# Nanobody mutations against a Chloroflexota nuclease domain protein

The target is a Phage-Barnase-EndoU-ColicinE5/D-RelE like nuclease 2 domain-containing protein from Chloroflexota.

Target sequence: MVLNEGDGPRRFVDERGNEVRLSDERLRHILRRHPEMAFQAHRFAETLAEPDAIAPSRSRPAVRLYYRLYPDLRGRNRYVCIVVKQERGYSFILTAYLDRRIKEE

Starting nanobody, numbered sequentially: EVQVVESGGGLVQPGGSLRLSCAASGFTISFSKIFVGWYRQAPGNQHERVAIINTGGGAFYPDSVKGRFTISRDNAKNTGYLQMNSLKSEDTAVYYCATIDSEGAVNPEYYWGQGTQVTVSS

Modelled complex:
């Protein structure tokens, strides 16, 4: 029963029930690189737990891209994409952004 | 208040089967938006997750039980199940149900039952 001990970085559960963490440093990186995500931070949990698709990274084997469509977003970039590095025990968010489609290929 | 109660444990011979139940109540959201997981702990060992089922019905297992254990859910009854087939002595443990409130939440809440003993012995 150690999973309820609450302190530490932001924690999420992905669609497989695996813990995914977001550090303050990674959040600052995301907001610096992708300022539109400042208004989408509440959607990290939803996208990880209930993605529309999960794509592999073509260049990084331990990396997965979690996508969820939000039809009500303005503009053409209506997918939230969360980039996750998978590790033993838990995974962590590398970056996140809005995208117009699930993986171009 | 959230309550999680396991049942269905017992003594069974190797090769036998058991079905565990996980009754949940007291959530402020629909049970259909809750993940259900089964964990086990044998004396002297760390907890091991043996099954999890997400809100969409996707089920996942470690290699140690894959093909022998099946997790399922009945959202109308607020209940999760673990069907355990082809049981081995190595499956002897206390089995715990965990429910995970992950909808829209940073730092999701985990709720655990008290455990039910499963003993596989000839």
């Amino acid at each position: 029963m150690v999973l309820n001990e609450g302190d530490g970085p932001r924690r999420f559960v992905d669609e497989r029930g695996n813990e995914v963490r977001l550090s303050d440093e990674r959040l600052r990186h995301i907001l610096r690189r992708h300022p539109e995500m400042a208004f989408q931070a509440h959607r990290f949990a939803e996208t990880l737990a209930e993605p529309d698709a999960i794509a592999p990274s073509r260049s990084r084997p331990a990396v997965r891209l979690y996508y969820r469509l939000y039809p009500d977003l303005r503009g053409r970039n209506r997918y939230v994409c969360i980039v996750v590095k998978q590790e033993r025990g838990y995974s962590f968010i590398l970056t996140a952004y809005l995208d117009r489609r699930i993986k171009e290929e | 208040e959230v309550q999680v109660v396991e049942s269905g444990g017992g003594l069974v011979q190797p090769g036998g089967s058991l079905r565990l139940s996980c009754a949940a109540s007291g959530f402020t959201i629909s049970f259909s938006k809750i993940f259900v997981g089964w964990y086990r702990q044998a004396p002297g060992n760390q907890h091991e997750r043996v099954a999890i089922i997400n809100t969409g019905g996707g089920a996942f297992y470690p290699d140690s039980v894959k093909g022998r254990f099946t997790i399922s859910r009945d959202n109308a009854k607020n209940t999760g199940y673990l069907q355990m087939n082809s049981l081995k002595s190595e499956d002897t443990a206390v089995y715990y149900c965990a429910t995970i409130d992950s909808e829209g939440a940073v730092n999701p809440e985990y709720y655990w039952g008290q455990g039910t003993q499963v003993t596989v012995s000839s």

Every structure and binding verdict here comes from computation, with no experimental measurement behind it.

## CDR3 and CDR2 along the target's strands

The first variant is P108E, at a CDR3 proline that rests on target strand residues R11, F12 and V13. It is predicted to bind far worse than the parent sequence, meaning the best design so far. No reliable pose emerges, but burying a charge against this strand is plausibly costly.

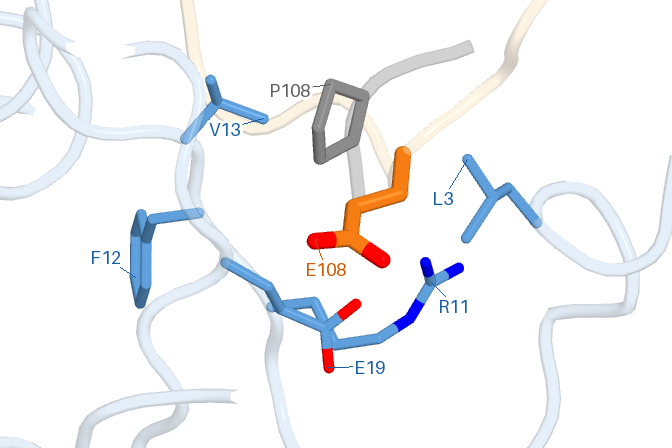
P108E overlaid on the parent's pose, with the old side chain gray, the new one orange and target L3, R11, F12, V13 and E19 blue. Each close-up shows one of several predicted models, with close polar atoms joined by dashes; some don't hold up in repeat predictions, and the text doesn't count them.

N107Y changes the neighboring asparagine, which hydrogen-bonds to the backbone of target R11 through both its main chain and its side chain. The variant underperforms badly in silico. Its placement is uncertain, and the ring may be too bulky so close to the strand.

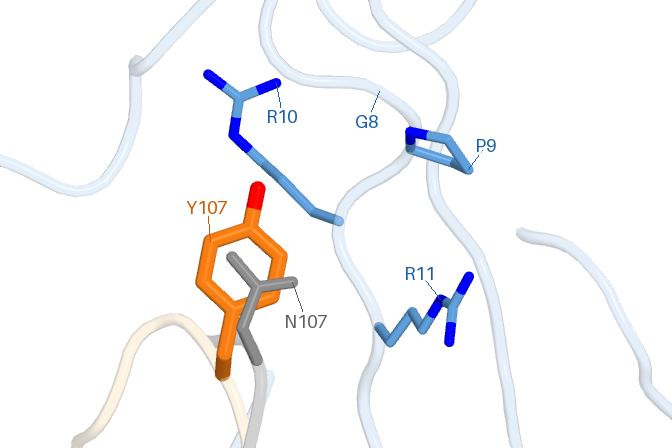
N107Y beside target G8, P9, R10 and R11.

In CDR2, F60Q replaces a ring that lies against target E15 and R16. Predicted binding is worse. There is no dependable pose to inspect, though a flexible amide probably covers the aliphatic parts of those side chains less well.

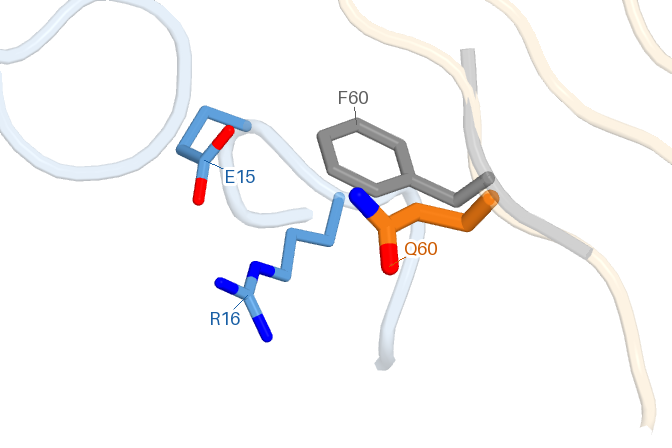
F60Q with target E15 and R16.

P108Q puts a neutral amide in place of the proline contacting target R11, F12 and V13. This variant falls far behind the parent sequence in silico and finds no convincing pose. Charge alone therefore seems unlikely to explain the glutamate result, and lost nonpolar contact could account for both.

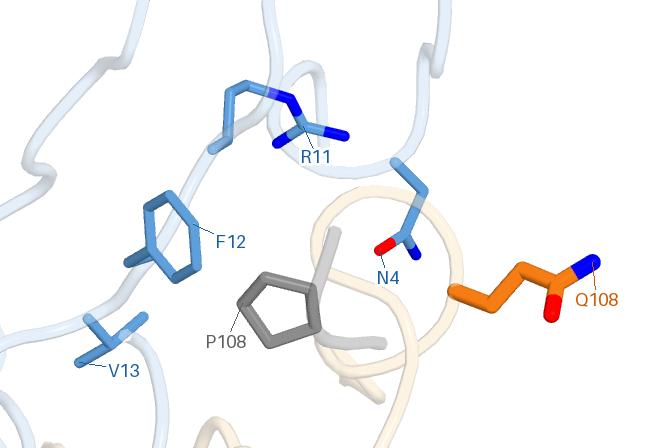
P108Q overlaid on the parent's pose, with target N4, R11, F12 and V13.

P108A offers the same target stretch, R11 to V13, just a methyl group. It is predicted to bind far worse, again without a trustworthy pose. Alanine may be too small to cover the surface that proline does.

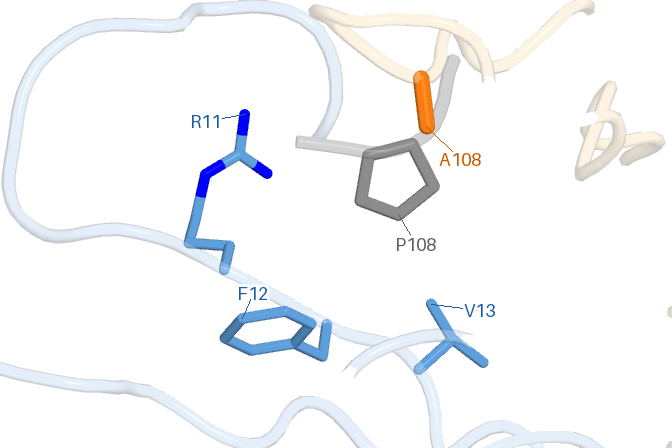
P108A overlaid on the parent's pose, with target R11, F12 and V13.

## The target helix and nearby loops

G104M adds a long side chain at a CDR3 glycine that only grazes target helix residue A45. The result is a large drop in predicted binding. With no settled pose, the cause is open: methionine may not fit, or the loop may need glycine's backbone freedom.

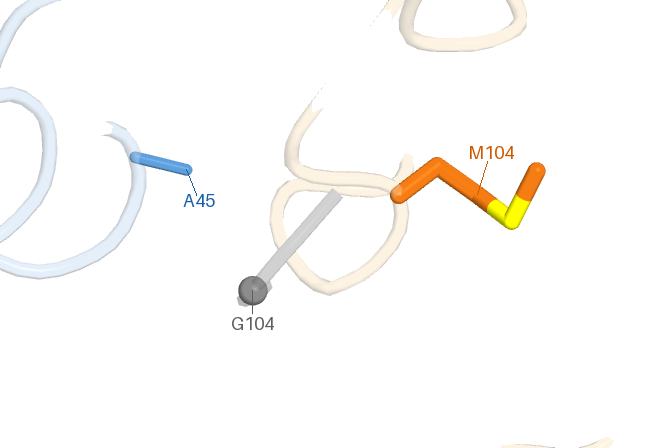
G104M overlaid on the parent's pose, near target A45.

Next door, E103Y replaces a glutamate that has no consistent contact with the target. It outperforms the parent sequence in silico and is carried forward. Y103 lies against target A45 and E46 and hydrogen-bonds to E50, while binder K33 gains a salt bridge to E50 and binder T55 packs against it. The likely benefit is covering the helix while removing a negative charge near an acidic patch. That apparently outweighs losing binder V106's contact with target R10 and the backbone-to-backbone bond between binder N107 and target R11.

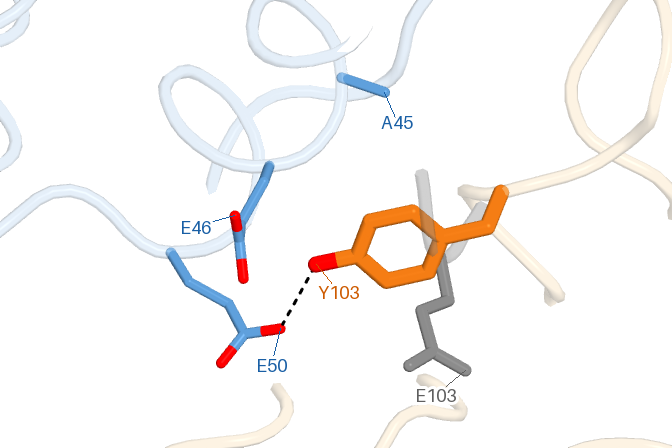
E103Y with target A45, E46 and E50.

N54R alters a CDR2 asparagine that hydrogen-bonds to the backbone of target E15. It underperforms the new parent sequence by a wide margin in silico, and its pose is unresolved. Although arginine might seem suited to an acidic neighborhood, it is probably too long to reproduce that short backbone contact.

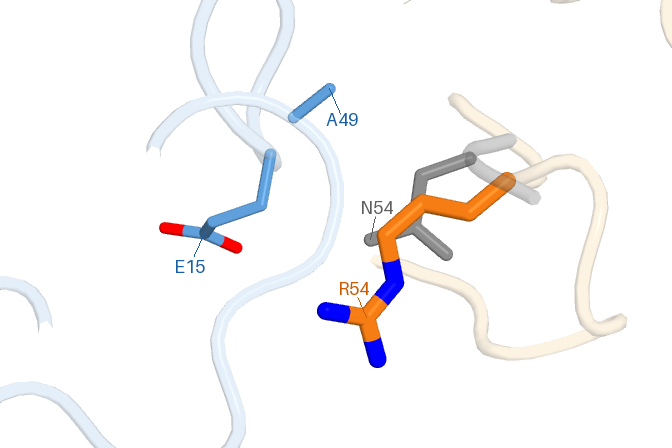
N54R near target E15 and A49.

## The target surface from R11 to G17

P108L puts a branched hydrophobic residue where proline meets target R11, F12 and V13. Predicted binding is about the same, so proline stays. Leucine covers the same residues and hydrogen-bonds to R11 through its backbone, while binder R49 loses its bond to target N18. This suggests that sufficient nonpolar bulk matters more than the proline ring itself, although this variant also carries Y103, which the earlier ones at this position lack.

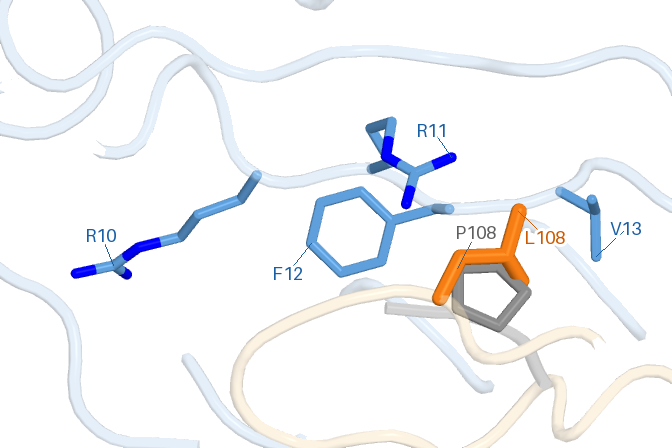
P108L with target R10, R11, F12 and V13.

In CDR1, F35H changes a ring that touches target D14, E15, G17 and A49. The variant is predicted to bind worse. Histidine hydrogen-bonds to the D14 backbone, binder N54 gains a bond to target E15, and binder I100 reaches target V13. These additions apparently cannot repay the loss of phenylalanine's broad packing.

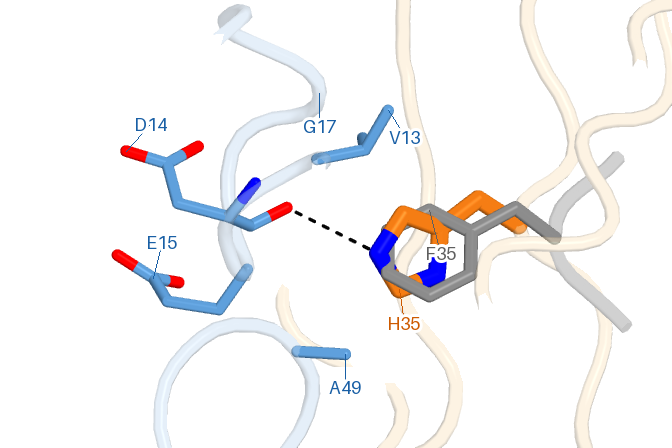
F35H among target V13, D14, E15, G17 and A49.

N107G removes a side chain that, in the current parent sequence, leans on target R11 and hydrogen-bonds to its backbone. It outperforms in silico, and the mutation is kept. Glycine only brushes target P9 and R11, so the contacts do not explain the gain. Relief of crowding or loop strain is a possibility, and would also fit the tyrosine result.

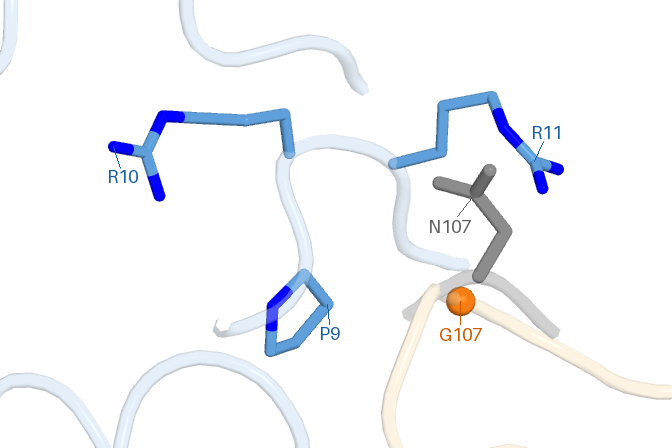
N107G beside target P9, R10 and R11.

## CDR3 between strand and helix

S102P changes a serine that makes only marginal contact with target V13, A45 and A49. This variant is predicted to bind better and becomes the parent sequence. Proline settles against V13 and A49, and binder F60 picks up packing against target E15. The ring probably fills a small nonpolar space between strand and helix, and may also steady CDR3.

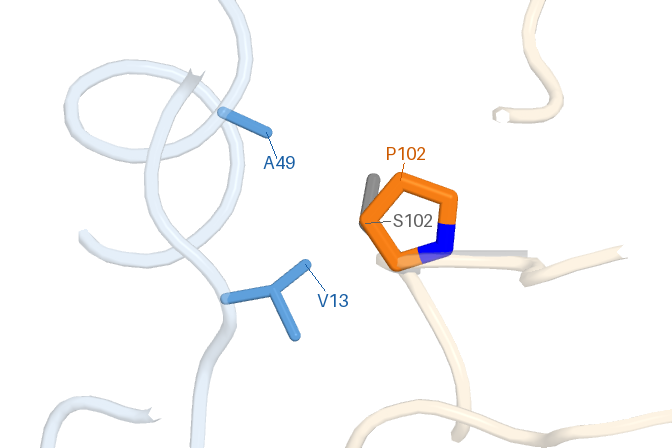
S102P with target V13 and A49.

Y103F deletes the hydroxyl from the tyrosine that covers target A45 and E46 and hydrogen-bonds to E50. It comes out level in silico, and tyrosine is retained. Phenylalanine contacts A45, E46, A49 and E50, suggesting that the ring supplies most of the benefit or that wider packing offsets the missing bond.

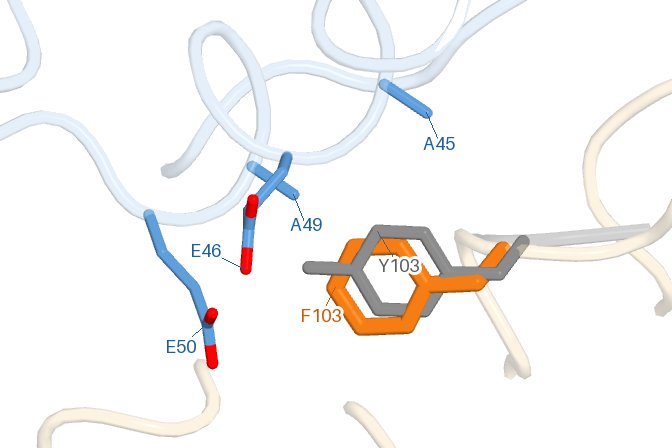
Y103F with target A45, E46, A49 and E50.

P102D introduces a carboxylate where proline sits on target V13 and A49. Predicted binding is far worse, with no reliable pose. Aspartate would presumably have to shed water against a nonpolar surface, close to acidic target residues.

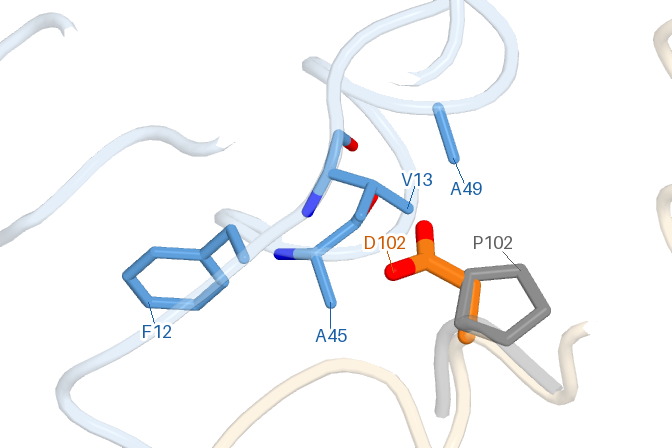
P102D overlaid on the parent's pose, with target F12, V13, A45 and A49.

P102T replaces that same proline, against target V13 and A49, with a small branched residue. It underperforms in silico, though less severely than aspartate. Threonine touches the same residues, so the contacts alone give no explanation. Its polar hydroxyl or a less constrained backbone may be responsible.

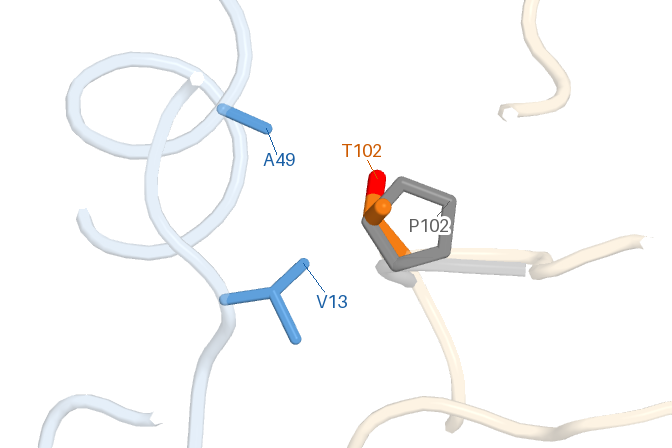
P102T with target V13 and A49.

## Binder rings around the E15 loop and the helix

F35V shortens the CDR1 side chain now lying against target E15, G17 and A49. The variant is predicted to bind far worse. Valine keeps no stable contact with the target, although binder I52 gains one with target R16. Taken with histidine, this suggests that position 35 needs both reach and a nonpolar face.

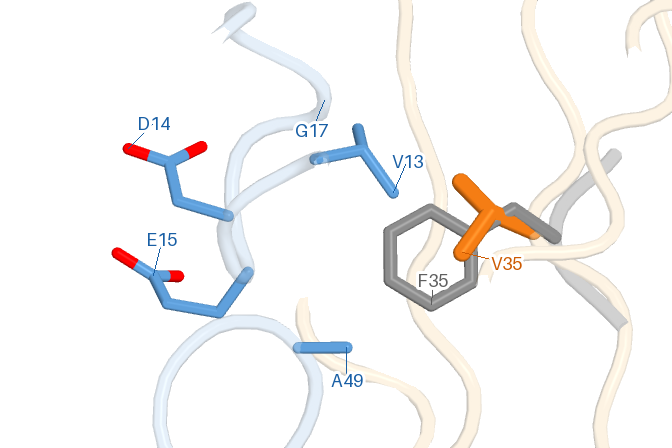
F35V among target V13, D14, E15, G17 and A49.

F60Y adds a hydroxyl to the CDR2 ring resting on target E15 and R16. Predicted binding is essentially unchanged, and phenylalanine stays. Tyrosine preserves the packing and adds a hydrogen bond to E15, which may do little more than replace bonds to water.

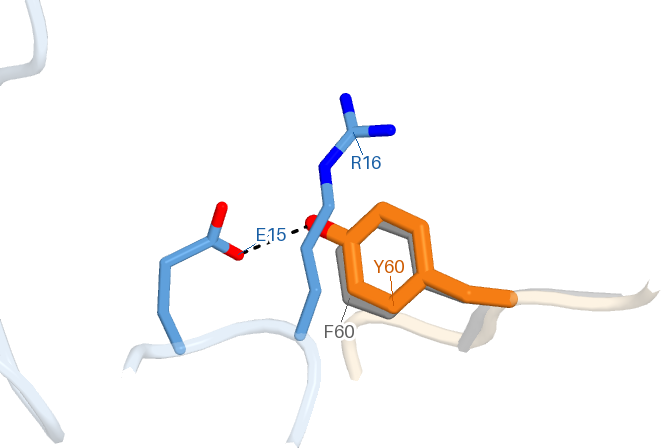
F60Y with target E15 and R16.

Y103H puts a smaller, more polar ring where tyrosine contacts target A45 and E46 and bonds to E50. It underperforms the parent sequence in silico. Histidine keeps the E46 contact and the E50 bond but no longer covers A45, and binder T55 loses its own bond to E50. Alongside the phenylalanine result, this points to helix coverage as the more valuable job of residue 103.

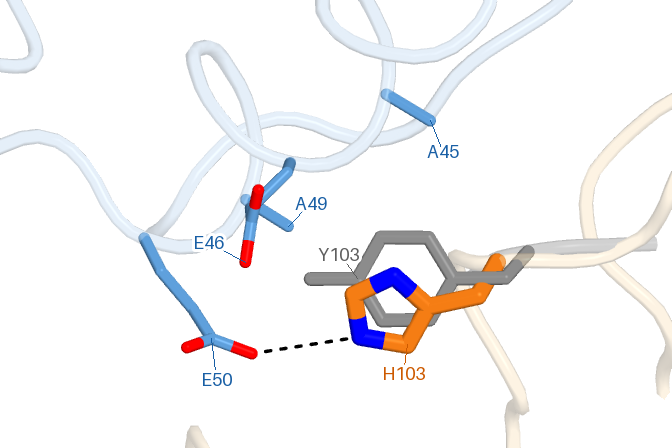
Y103H with target A45, E46, A49 and E50.

## The interface as a whole

The best design carries E103Y + N107G + S102P and is predicted to bind far better than the starting nanobody, with a confidently modelled interface.

Final sequence: EVQVVESGGGLVQPGGSLRLSCAASGFTISFSKIFVGWYRQAPGNQHERVAIINTGGGAFYPDSVKGRFTISRDNAKNTGYLQMNSLKSEDTAVYYCATIDPYGAVGPEYYWGQGTQVTVSS

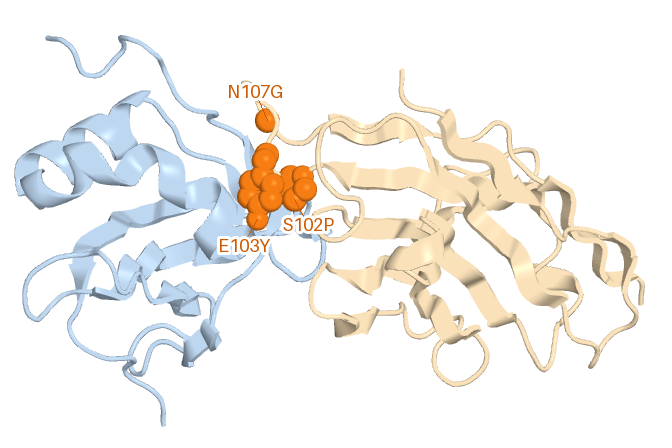
The final complex, with the target pale blue, the binder pale orange and side chains that differ from the start as orange spheres.

The predictions favor a binder that lays nonpolar surface across the target's strand and helix. In CDR3, that means proline at 102 against target V13 and A49, tyrosine or phenylalanine at 103 over A45 and E46, and proline or leucine at 108 along R11 to V13. Glycine is preferred at 104 and 107 among the residues tried. Outside CDR3, they favor phenylalanine at 35 and phenylalanine or tyrosine at 60, both beside target E15.

Polar contacts complete the modelled site. Binder N54 bonds to the backbone of target E15, and framework R49 bonds to target N18 and the backbone of R16 and G17. Binder K33 and T55 engage target E50. Of these binder positions, only 54 is probed by a mutation.

The predictions argue against acidic residues at binder positions 102, 103 and 108, and against bulky replacements at 54, 104 and 107. They also disfavor a tiny or polar residue at 108, and trading the rings at 35, 60 or 103 for smaller side chains, even ones that offer a hydrogen bond.